# An antibody Fv against a charged helical site on a DUF3387 protein

A surface that mixes charged and hydrophobic side chains poses a double problem: a binder must cover the nonpolar groups without burying the neighbouring charges unpaired. The site on this DUF3387 domain-containing protein, from a Candidatus Bathyarchaeota archaeon, was of that kind, with acidic, basic and aromatic residues spread over helices and an adjoining loop. All structures here were computed, and the binding outcomes were derived from them rather than measured.

Target sequence: MKTEEAYRELQQIVTEINEIQRRRKELSDRELSIILPLERAFGKSMQIIESAKNLVSELEKENLLFPGWNQKTDAIKRVGLKVRALIRKIRGLTFEDREQLYKEIIDNLTKVG

Starting Fv: VH: EVQLVESGGGLVQPGGSLRLSCAASGLTFGAYSYRWVRQAPGKGLEWVSLILTSDTTYYADSVKGRFIISRHNSKNILYLQMNSLRAEDTAVYFCARIGRFGKSDVWGQGTAVTVSA VL: DIQLTQSPSFLSASVGDRVTITCRASQGVDDNLAWYQQKPGRAPKLLIYAASNLASGVPSRFSGSGSGTVFTLTISSLQPEDFATYYCQQTETASVTFGQGTKLEIK

This is the structural model for those sequences.
């Protein structure tokens, strides 16, 4: 019992790790700006990758990442609202945790542009 | 193994000023958020101020405009500048380092402030 | 601000008793509720974080439960060293708040 079930569990873990690493090779700098702080806080997962891709897609579709946005206070605030909305969906975070993630993600996004 | 040691407490007249210090041992001082919490004699715990890793600051309504939290990261010291002191500010003042996800706190032993004529 | 109300404010119990302290929040705090023990002349000591997680080095007779607005701290078998004041604390907002405290006296 333990041997067969343990082997299947390990195969699932290895498969997920390989898929995460494959997906990471395709990530943009904007997506990595969001993914890396989340991974430091929660570990690697496909859920983090999908959340980052969805946020970047939303930001781009709404034209919030227009050329020069990272030089304008009001534009940074609009991007920041979307980032805060993502963070607010994560349960179990204290106020200080949410503010730290926000700072890390926004600092990364503004560097990348 | 962070240790926090408060100092600077004492007796002060109403309207006076006092600066509290909280010395931290550790090389990662700037990587954490910190709070000041006070306790009046025979009373419960009352939050006073917070400083985030971004240096954004927050204050309880009872001290806003009179107290200033700050820190010097290279010296590993957290400060609380207390101005326009009132009798109701009489308390033991604790500094505390805030752990990730609330998993751990580090507290100092406190420093006593008495505001009396 | 989120107000926390503890009950009871005072509790007298014997060694070996099971005691329960309740903390009620005026607004939901998810699981961002901690419990502290404070002995006279000492700094508070963290017992429970995130509503139900035992802090490092804390005896297993301490436990926490609840979510949202109602939380409990339980001591399954009271020991002489548990004579202290207990506080709940919410960490959902910048302006953290504490309950008014529960003083636990040993008969």
């Amino acid at each position: 019992m333990k041997t067969e079930e343990a082997y299947r569990e390990l195969q699932q873990i290895v498969t997920e790790i390989n898929e995460i690493q494959r997906r990471r090779k395709e990530l943009s700098d904007r997506e990595l700006s969001i993914i890396l702080p989340l991974e430091r806080a929660f570990g690697k997962s496909m859920q983090i990758i999908e959340s980052a891709k969805n946020l970047v897609s939303e930001l781009e579709k709404e034209n919030l990442l227009f050329p020069g946005w990272n030089q304008k206070t009001d534009a940074i605030k609009r991007v920041g609202l979307k980032v805060r909305a993502l963070i607010r969906k994560i349960r179990g975070l204290t106020f200080e945790d949410r503010e730290q993630l926000y700072k890390e993600i926004i600092d990364n996004l503004t560097k990348v542009g | 193994e962070v240790q926090l040691v408060e100092s600077g407490g004492g007796l002060v007249q109403p309207g006076g000023s006092l600066r509290l210090s909280c010395a931290a041992s550790g090389l990662t001082f700037g990587a954490y958020s910190y709070r000041w919490v006070r306790q009046a004699p025979g009373k419960g715990l009352e939050w006073v101020s917070l400083i985030l890793t971004s240096d954004t600051t927050y204050y309880a309504d009872s001290v806003k405009g009179r107290f200033i939290i700050s820190r010097h990261n290279s010296k590993n010291i957290l400060y609380l500048q207390m101005n326009s002191l009132r009798a109701e500010d009489t308390a033991v003042y604790f500094c505390a380092r805030i752990g990730r996800f609330g998993k751990s706190d580090v507290w100092g032993q406190g420093t006593a402030v008495t505001v009396s004529a | 601000d989120i107000q926390l109300t503890q009950s009871p404010s005072f509790l007298s119990a014997s060694v070996g008793d099971r005691v329960t302290i309740t903390c009620r929040a005026s607004q939901g705090v998810d699981d961002n509720l901690a419990w502290y023990q404070q002995k006279p002349g000492r700094a508070p000591k963290l017992l429970i974080y995130a509503a139900s997680n035992l802090a490092s080095g804390v005896p297993s007779r301490f436990s926490g439960s609840g979510s949202g607005t109602v939380f409990t701290l339980t001591i399954s078998s009271l020991q002489p060293e548990d004579f202290a004041t207990y506080y709940c604390q919410q960490t959902e907002t910048a302006s953290v708040t504490f309950g008014q405290g529960t003083k636990l006296e040993i008969k």

Residues are numbered sequentially along each chain, not by an antibody scheme. Binder residues are marked VH or VL, and unmarked residues belong to the target. Each design was built from and compared with the reference, the best design up to that point, which was initially the starting Fv.

## 1. VH Tyr58, VH Arg100 and VL Thr93

With arginine in place of VH Tyr58, lysine in place of VH Arg100 and phenylalanine in place of VL Thr93, predicted binding was greatly reduced. VH Tyr58 had rested against the target's Phe95, while the other two residues only grazed the site. Lost aromatic packing may have contributed, but the new complex could not be modelled reliably.

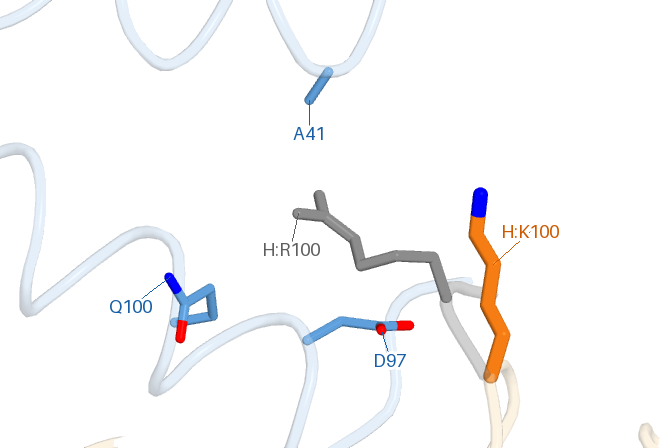
Lysine (orange) in place of VH Arg100 (gray), with target residues Ala41, Asp97 and Gln100 in blue. The close-ups each come from a single predicted structure, whose polar contacts are dashed; a bond that most other predictions lack is treated as absent in the text.

## 2. VH Phe101, VL Thr93 and VL Ala94

Threonine in place of VH Phe101, leucine in place of VL Thr93 and tryptophan in place of VL Ala94 gave a large predicted loss. In the reference, VH Phe101 in CDR-H3 lay against Ala41, Leu93 and Asp97, and VL Ala94 met Phe95. Threonine offers much less nonpolar surface and tryptophan needs far more room, though without a dependable model either explanation remained conjecture.

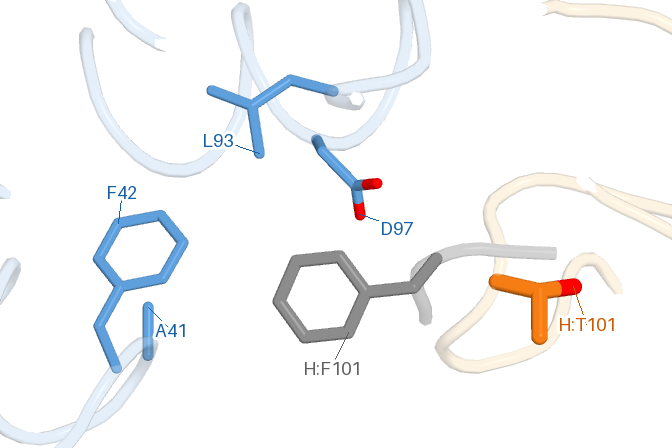
Threonine in place of VH Phe101, overlaid on the reference pose beside target Ala41, Phe42, Leu93 and Asp97.

## 3. VH Gly102, VL Thr91 and VL Ala94

A design with tyrosine in place of VH Gly102, leucine in place of VL Thr91 and glycine in place of VL Ala94 was predicted to bind far worse. VL Leu91 preserved the packing with Thr94 and the main-chain hydrogen bond to Phe95, and VH position 102 still made no lasting contact. Removing the methyl group of VL Ala94 loosened the contact with Phe95, which hardly explained so large a loss.

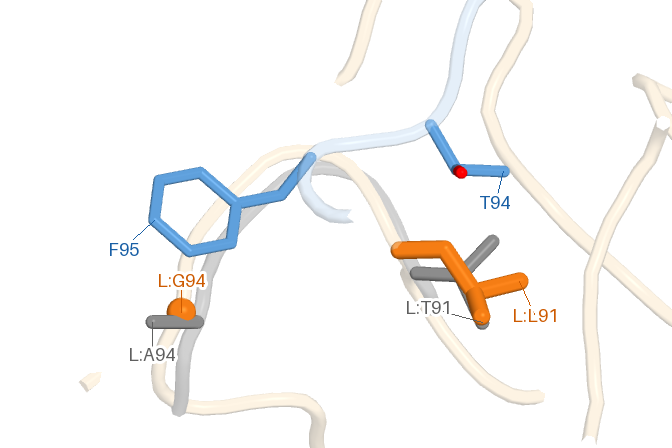
Leucine in place of VL Thr91 and glycine in place of VL Ala94, with target Thr94 and Phe95.

## 4. VH Arg100, VH Phe101 and VH Gly102

The predicted effect of leucine in place of both VH Arg100 and VH Gly102, with lysine in place of VH Phe101, was negative. VH Leu100 settled against Asp97, Gln100 and Leu101, its backbone hydrogen-bonding to Asp97. VH Lys101, however, only skimmed the patch that the ring had covered, and VL Asn32 parted from Thr94. The new leucine contacts apparently could not make up the difference.

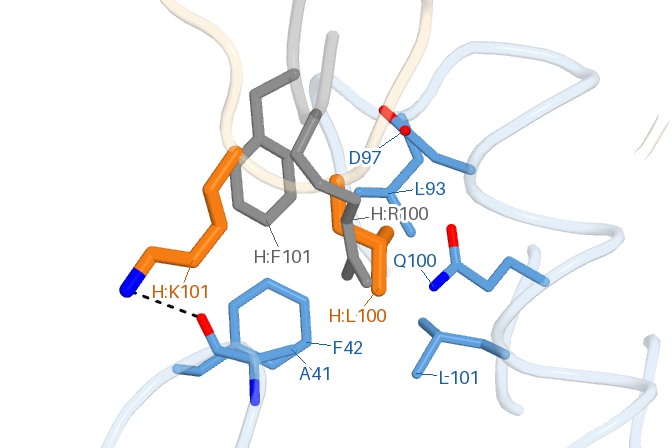
Lysine in place of VH Phe101 and leucine in place of VH Arg100, near target Ala41, Leu93, Asp97, Gln100 and Leu101.

## 5. VH Leu50, VL Asn32 and VL Ala94

With lysine in place of VH Leu50, threonine in place of VL Asn32 and phenylalanine in place of VL Ala94, the Fv was expected to be a weaker binder. Salt bridges formed from VH Lys50 to Glu96 and from VL Asp31 to Arg91, and VL Phe94 still met Phe95. Yet VH position 50 lost its own packing with Phe95, and VL Thr32 exchanged a hydrogen bond to the Leu93 backbone for packing against Gly92 and Leu93. Charges are costly to strip of water, so the added pairs may have repaid little.

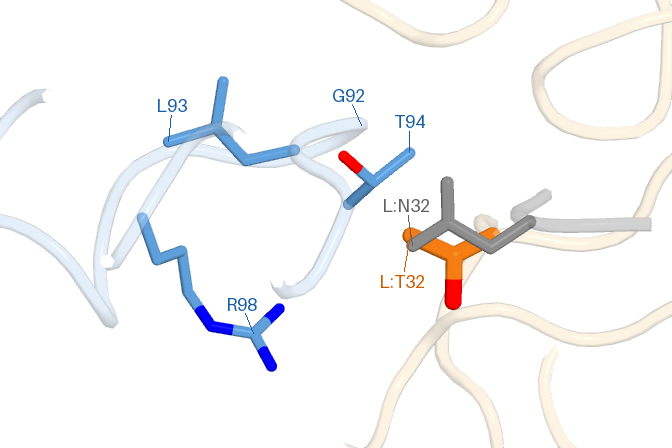
Threonine in place of VL Asn32, with target Gly92, Leu93, Thr94 and Arg98.

## 6. VH Tyr34 and VL Asp30

Phenylalanine in place of VH Tyr34 and tyrosine in place of VL Asp30 improved predicted binding. VL Asp30 had formed a salt bridge with Arg91, whereas the tyrosine lay against Arg88; nearby, VL Asn32 lost its packing with Thr94. An aromatic ring suits arginine's flat, charged end and aliphatic stem, which may explain the gain. VH position 34 made no stable contact in either form, but an indirect contribution could not be excluded. Both mutations passed into the new reference.

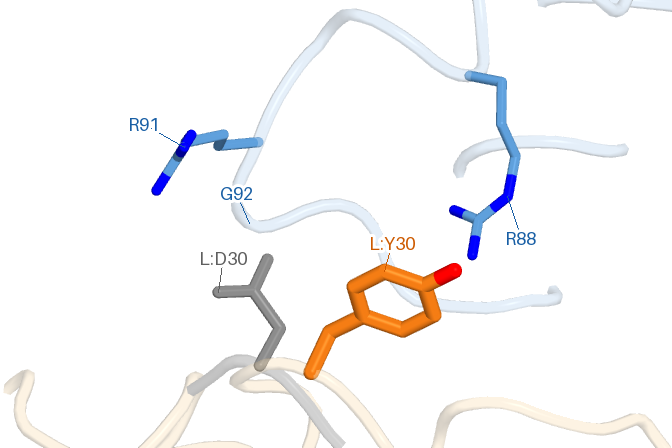
Tyrosine in place of VL Asp30, with target Arg88, Arg91 and Gly92.

## 7. VH Leu50, VH Phe101 and VL Tyr30

Lysine in place of VH Leu50, alanine in place of VH Phe101 and glutamate in place of VL Tyr30 brought a steep predicted loss. VH Lys50 paired with Glu96 but left Phe95, and VL Glu30 paired with Arg88. VH Ala101 retained the backbone hydrogen bond to Asp97 without the ring's packing, while VH Thr53 lost its hydrogen bond to Gln100. Salt bridges again seemed a poor exchange for nonpolar contact.

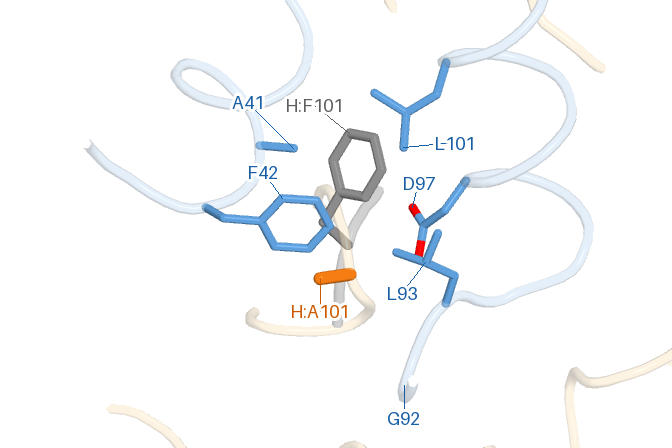
Alanine in place of VH Phe101, with target Ala41, Phe42, Leu93, Asp97 and Leu101.

## 8. VH Ser33, VH Arg35 and VH Leu50

Carrying glycine in place of VH Ser33, glutamate in place of VH Arg35 and asparagine in place of VH Leu50, this design was predicted to bind much worse. The salt bridge from VH Arg35 to Glu96 disappeared, as did the leucine's packing with Phe95 and Glu96. VH Phe101 also lost much of its contact, while VH position 33 stayed off the target. Putting an acid where Glu96 had found its counter-charge probably added repulsion.

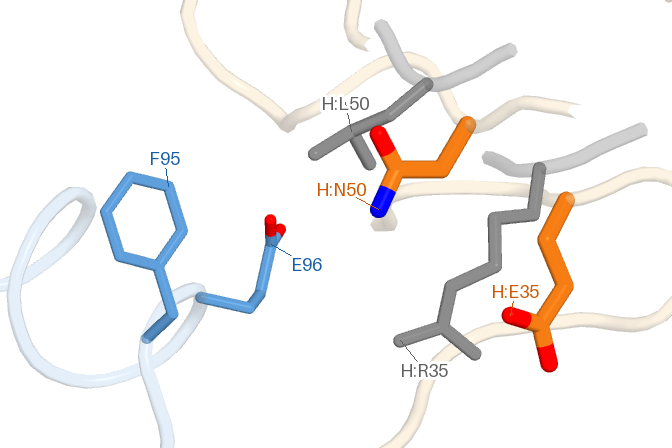
Asparagine in place of VH Leu50 and glutamate in place of VH Arg35, with target Phe95 and Glu96.

## 9. VH Leu50 and VL Glu92

For methionine in place of VH Leu50 and lysine in place of VL Glu92, the predicted effect was strongly negative. Methionine maintained the contacts with Phe95 and Glu96. VL Lys92 kept a backbone hydrogen bond to Arg98 but forfeited the salt bridges to Arg88 and Arg98, and some packing by VH Thr53 and VH Phe101 was lost too. Charge reversal beside the arginines was the likelier cause, although it was not tested alone.

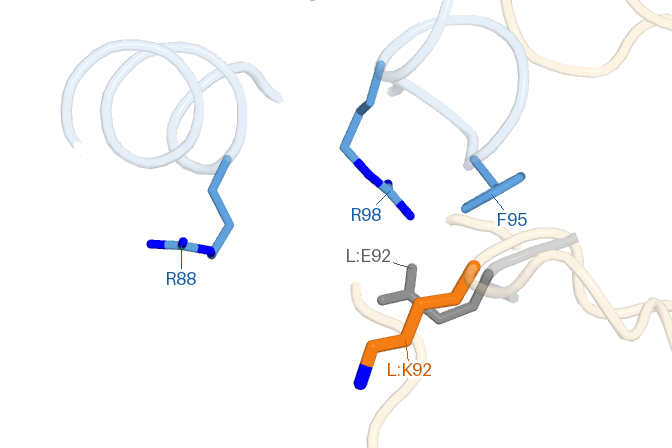
Lysine in place of VL Glu92, with target Arg88, Phe95 and Arg98.

## 10. VH Arg35, VH Thr53 and VL Tyr30

Lysine in place of VH Arg35, valine in place of VH Thr53 and leucine in place of VL Tyr30 sharply reduced predicted binding. The original residues had engaged Glu96, Gln100 and Arg88, respectively. No trustworthy arrangement emerged to show the cause, but even conservative mutations discard useful chemistry: lysine lacks arginine's forked hydrogen-bonding group, and valine lacks threonine's hydroxyl.

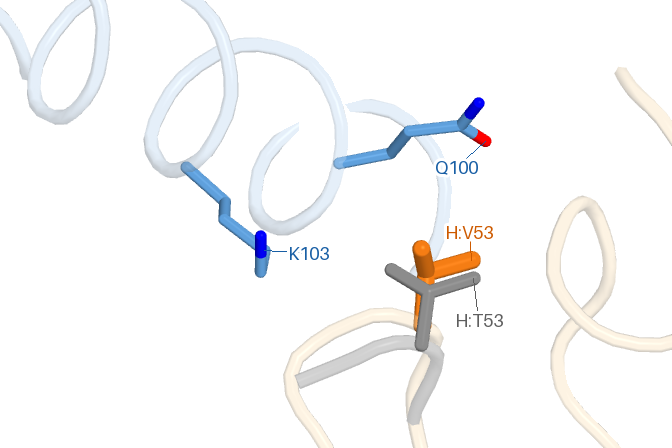
Valine in place of VH Thr53, with target Gln100 and Lys103.

## 11. VH Phe101 and VL Glu92

An Fv with lysine in place of both VH Phe101 and VL Glu92 was expected to be a much weaker binder. Both positions kept their backbone hydrogen bonds. VH Lys101 lay along Phe42 and Leu93 but no longer covered Ala41 or Leu101, and it formed no salt bridge with Asp97. The ion pairs with Arg88 and Arg98 vanished, as did the contact of VL Tyr30 with Arg88, suggesting that main-chain bonds could not compensate for mismatched side chains.

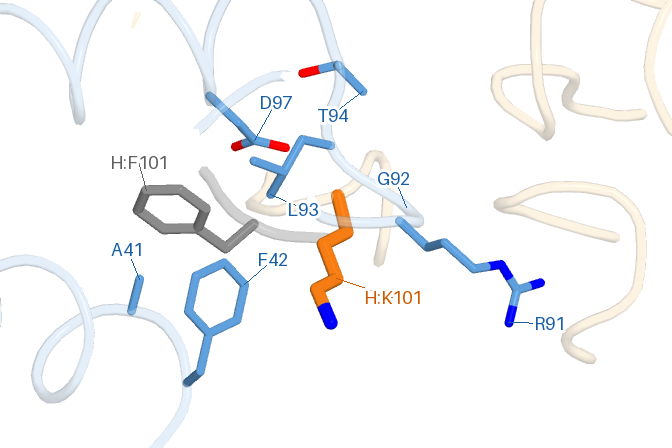
Lysine in place of VH Phe101, with target Ala41, Phe42, Leu93 and Asp97.

## 12. VH Gly30, VH Asp55 and VL Val96

Serine in place of VH Gly30, glycine in place of VH Asp55 and serine in place of VL Val96 produced a predicted gain. VL Val96 had only brushed Glu96, and none of the new residues touched the target consistently, so direct contacts did not explain the result. Altered loop shape or a more polar setting for Glu96 might have helped. This design became the reference, with all three mutations retained.

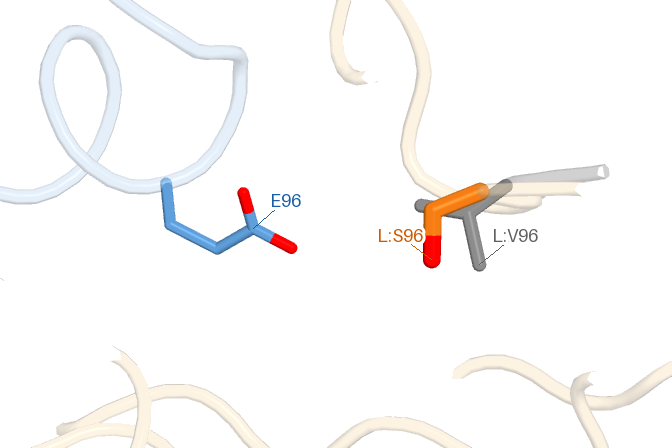
Serine in place of VL Val96, with target Glu96.

## 13. VH Leu50, VH Ile98 and VL Asn32

With glutamine in place of VH Leu50, phenylalanine in place of VH Ile98 and aspartate in place of VL Asn32, predicted binding fell steeply. Both aliphatic residues had lain against Glu96, the leucine also against Phe95, and VL Asn32 had hydrogen-bonded to the Leu93 backbone. Added polarity, extra bulk or the loss of an amide donor could each have interfered, but the modelled complex was too uncertain to tell.

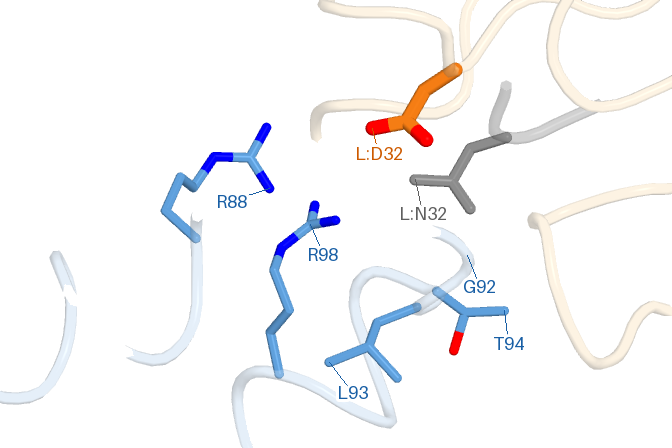
Aspartate in place of VL Asn32, with target Arg88, Gly92, Leu93, Thr94 and Arg98.

## 14. VH Tyr58, VL Asn32 and VL Thr91

The design bearing aspartate in place of VH Tyr58, serine in place of VL Asn32 and alanine in place of VL Thr91 was predicted to bind worse. The smaller VL residues preserved the hydrogen bonds to the Leu93 and Phe95 backbone and the packing with Thr94, and VL Ala50 gained contact with Gly92. VH Asp58 no longer reached Phe95, making the missing ring the most plausible cause.

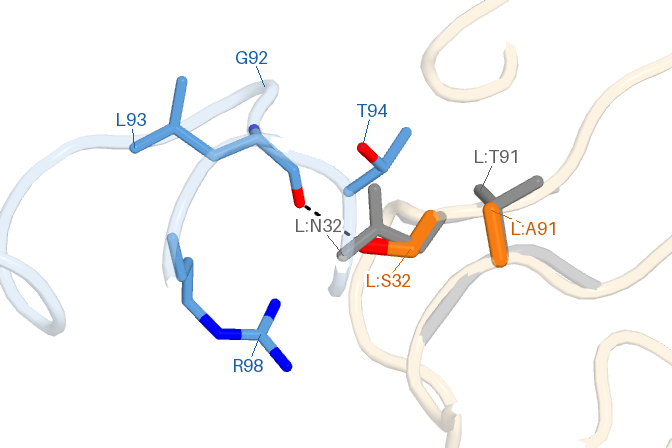
Serine in place of VL Asn32 and alanine in place of VL Thr91, with target Gly92, Leu93, Thr94 and Arg98.

## 15. VH Phe101, VL Tyr30 and VL Ala94

Tyrosine in place of VH Phe101, tryptophan in place of VL Tyr30 and methionine in place of VL Ala94 led to a large predicted loss. In the reference, VH Phe101 nestled among Ala41, Phe42, Leu93, Asp97 and Leu101, while VL Tyr30 met Arg88 and VL Ala94 met Phe95. Every mutation enlarged a contacting side chain, so crowding was possible, though no reliable structure was available to confirm it.

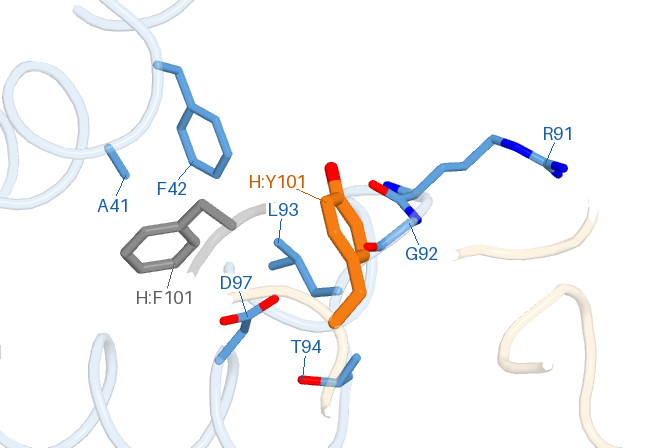
Tyrosine in place of VH Phe101, overlaid on the reference pose beside target Ala41, Phe42, Leu93 and Asp97.

## The resulting Fv

Design 12 was the best overall and was predicted to bind better than the starting Fv, with an interface modelled at moderate confidence. It carried VH Ser30, VH Phe34, VH Gly55, VL Tyr30 and VL Ser96.

Final Fv: VH: EVQLVESGGGLVQPGGSLRLSCAASGLTFSAYSFRWVRQAPGKGLEWVSLILTSGTTYYADSVKGRFIISRHNSKNILYLQMNSLRAEDTAVYFCARIGRFGKSDVWGQGTAVTVSA VL: DIQLTQSPSFLSASVGDRVTITCRASQGVYDNLAWYQQKPGRAPKLLIYAASNLASGVPSRFSGSGSGTVFTLTISSLQPEDFATYYCQQTETASSTFGQGTKLEIK

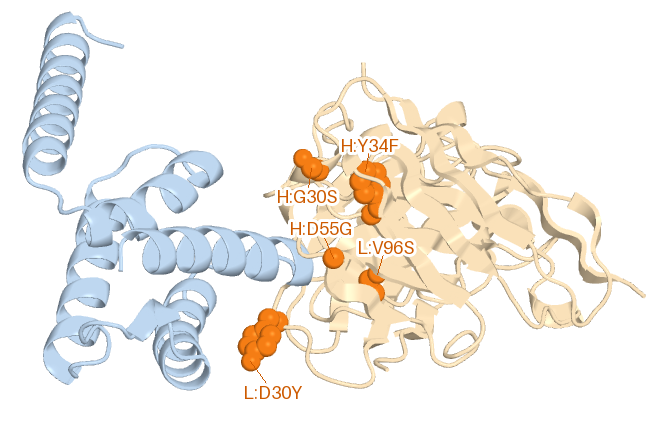
The final complex, with the target in pale blue, the Fv in pale orange and side chains that differ from the start as orange spheres.

## What the predictions favored

Because mutations always came in groups, the preferences of single positions are inferences. The predictions favored nonpolar cover for Phe95, supplied by VH Leu50, VH Leu52, VH Tyr58 and the small VL Ala94. They also favored phenylalanine at VH position 101, over the patch around Ala41, Phe42 and Leu93.

Around this core, they favored VH Arg35 opposite Glu96, VL Glu92 opposite Arg88 and Arg98, and VL Tyr30 against Arg88. Neutral polar residues, VH Thr53 and VL Asn32, provided hydrogen bonds to Gln100 and the Leu93 backbone, while VL position 91 bonded through its main chain with every side chain tried.

The predictions argued against reversing the paired charges, trading hydrophobic packing for extra salt bridges, or enlarging several contact residues at once. Both predicted gains left the core residues unchanged and altered only their surroundings.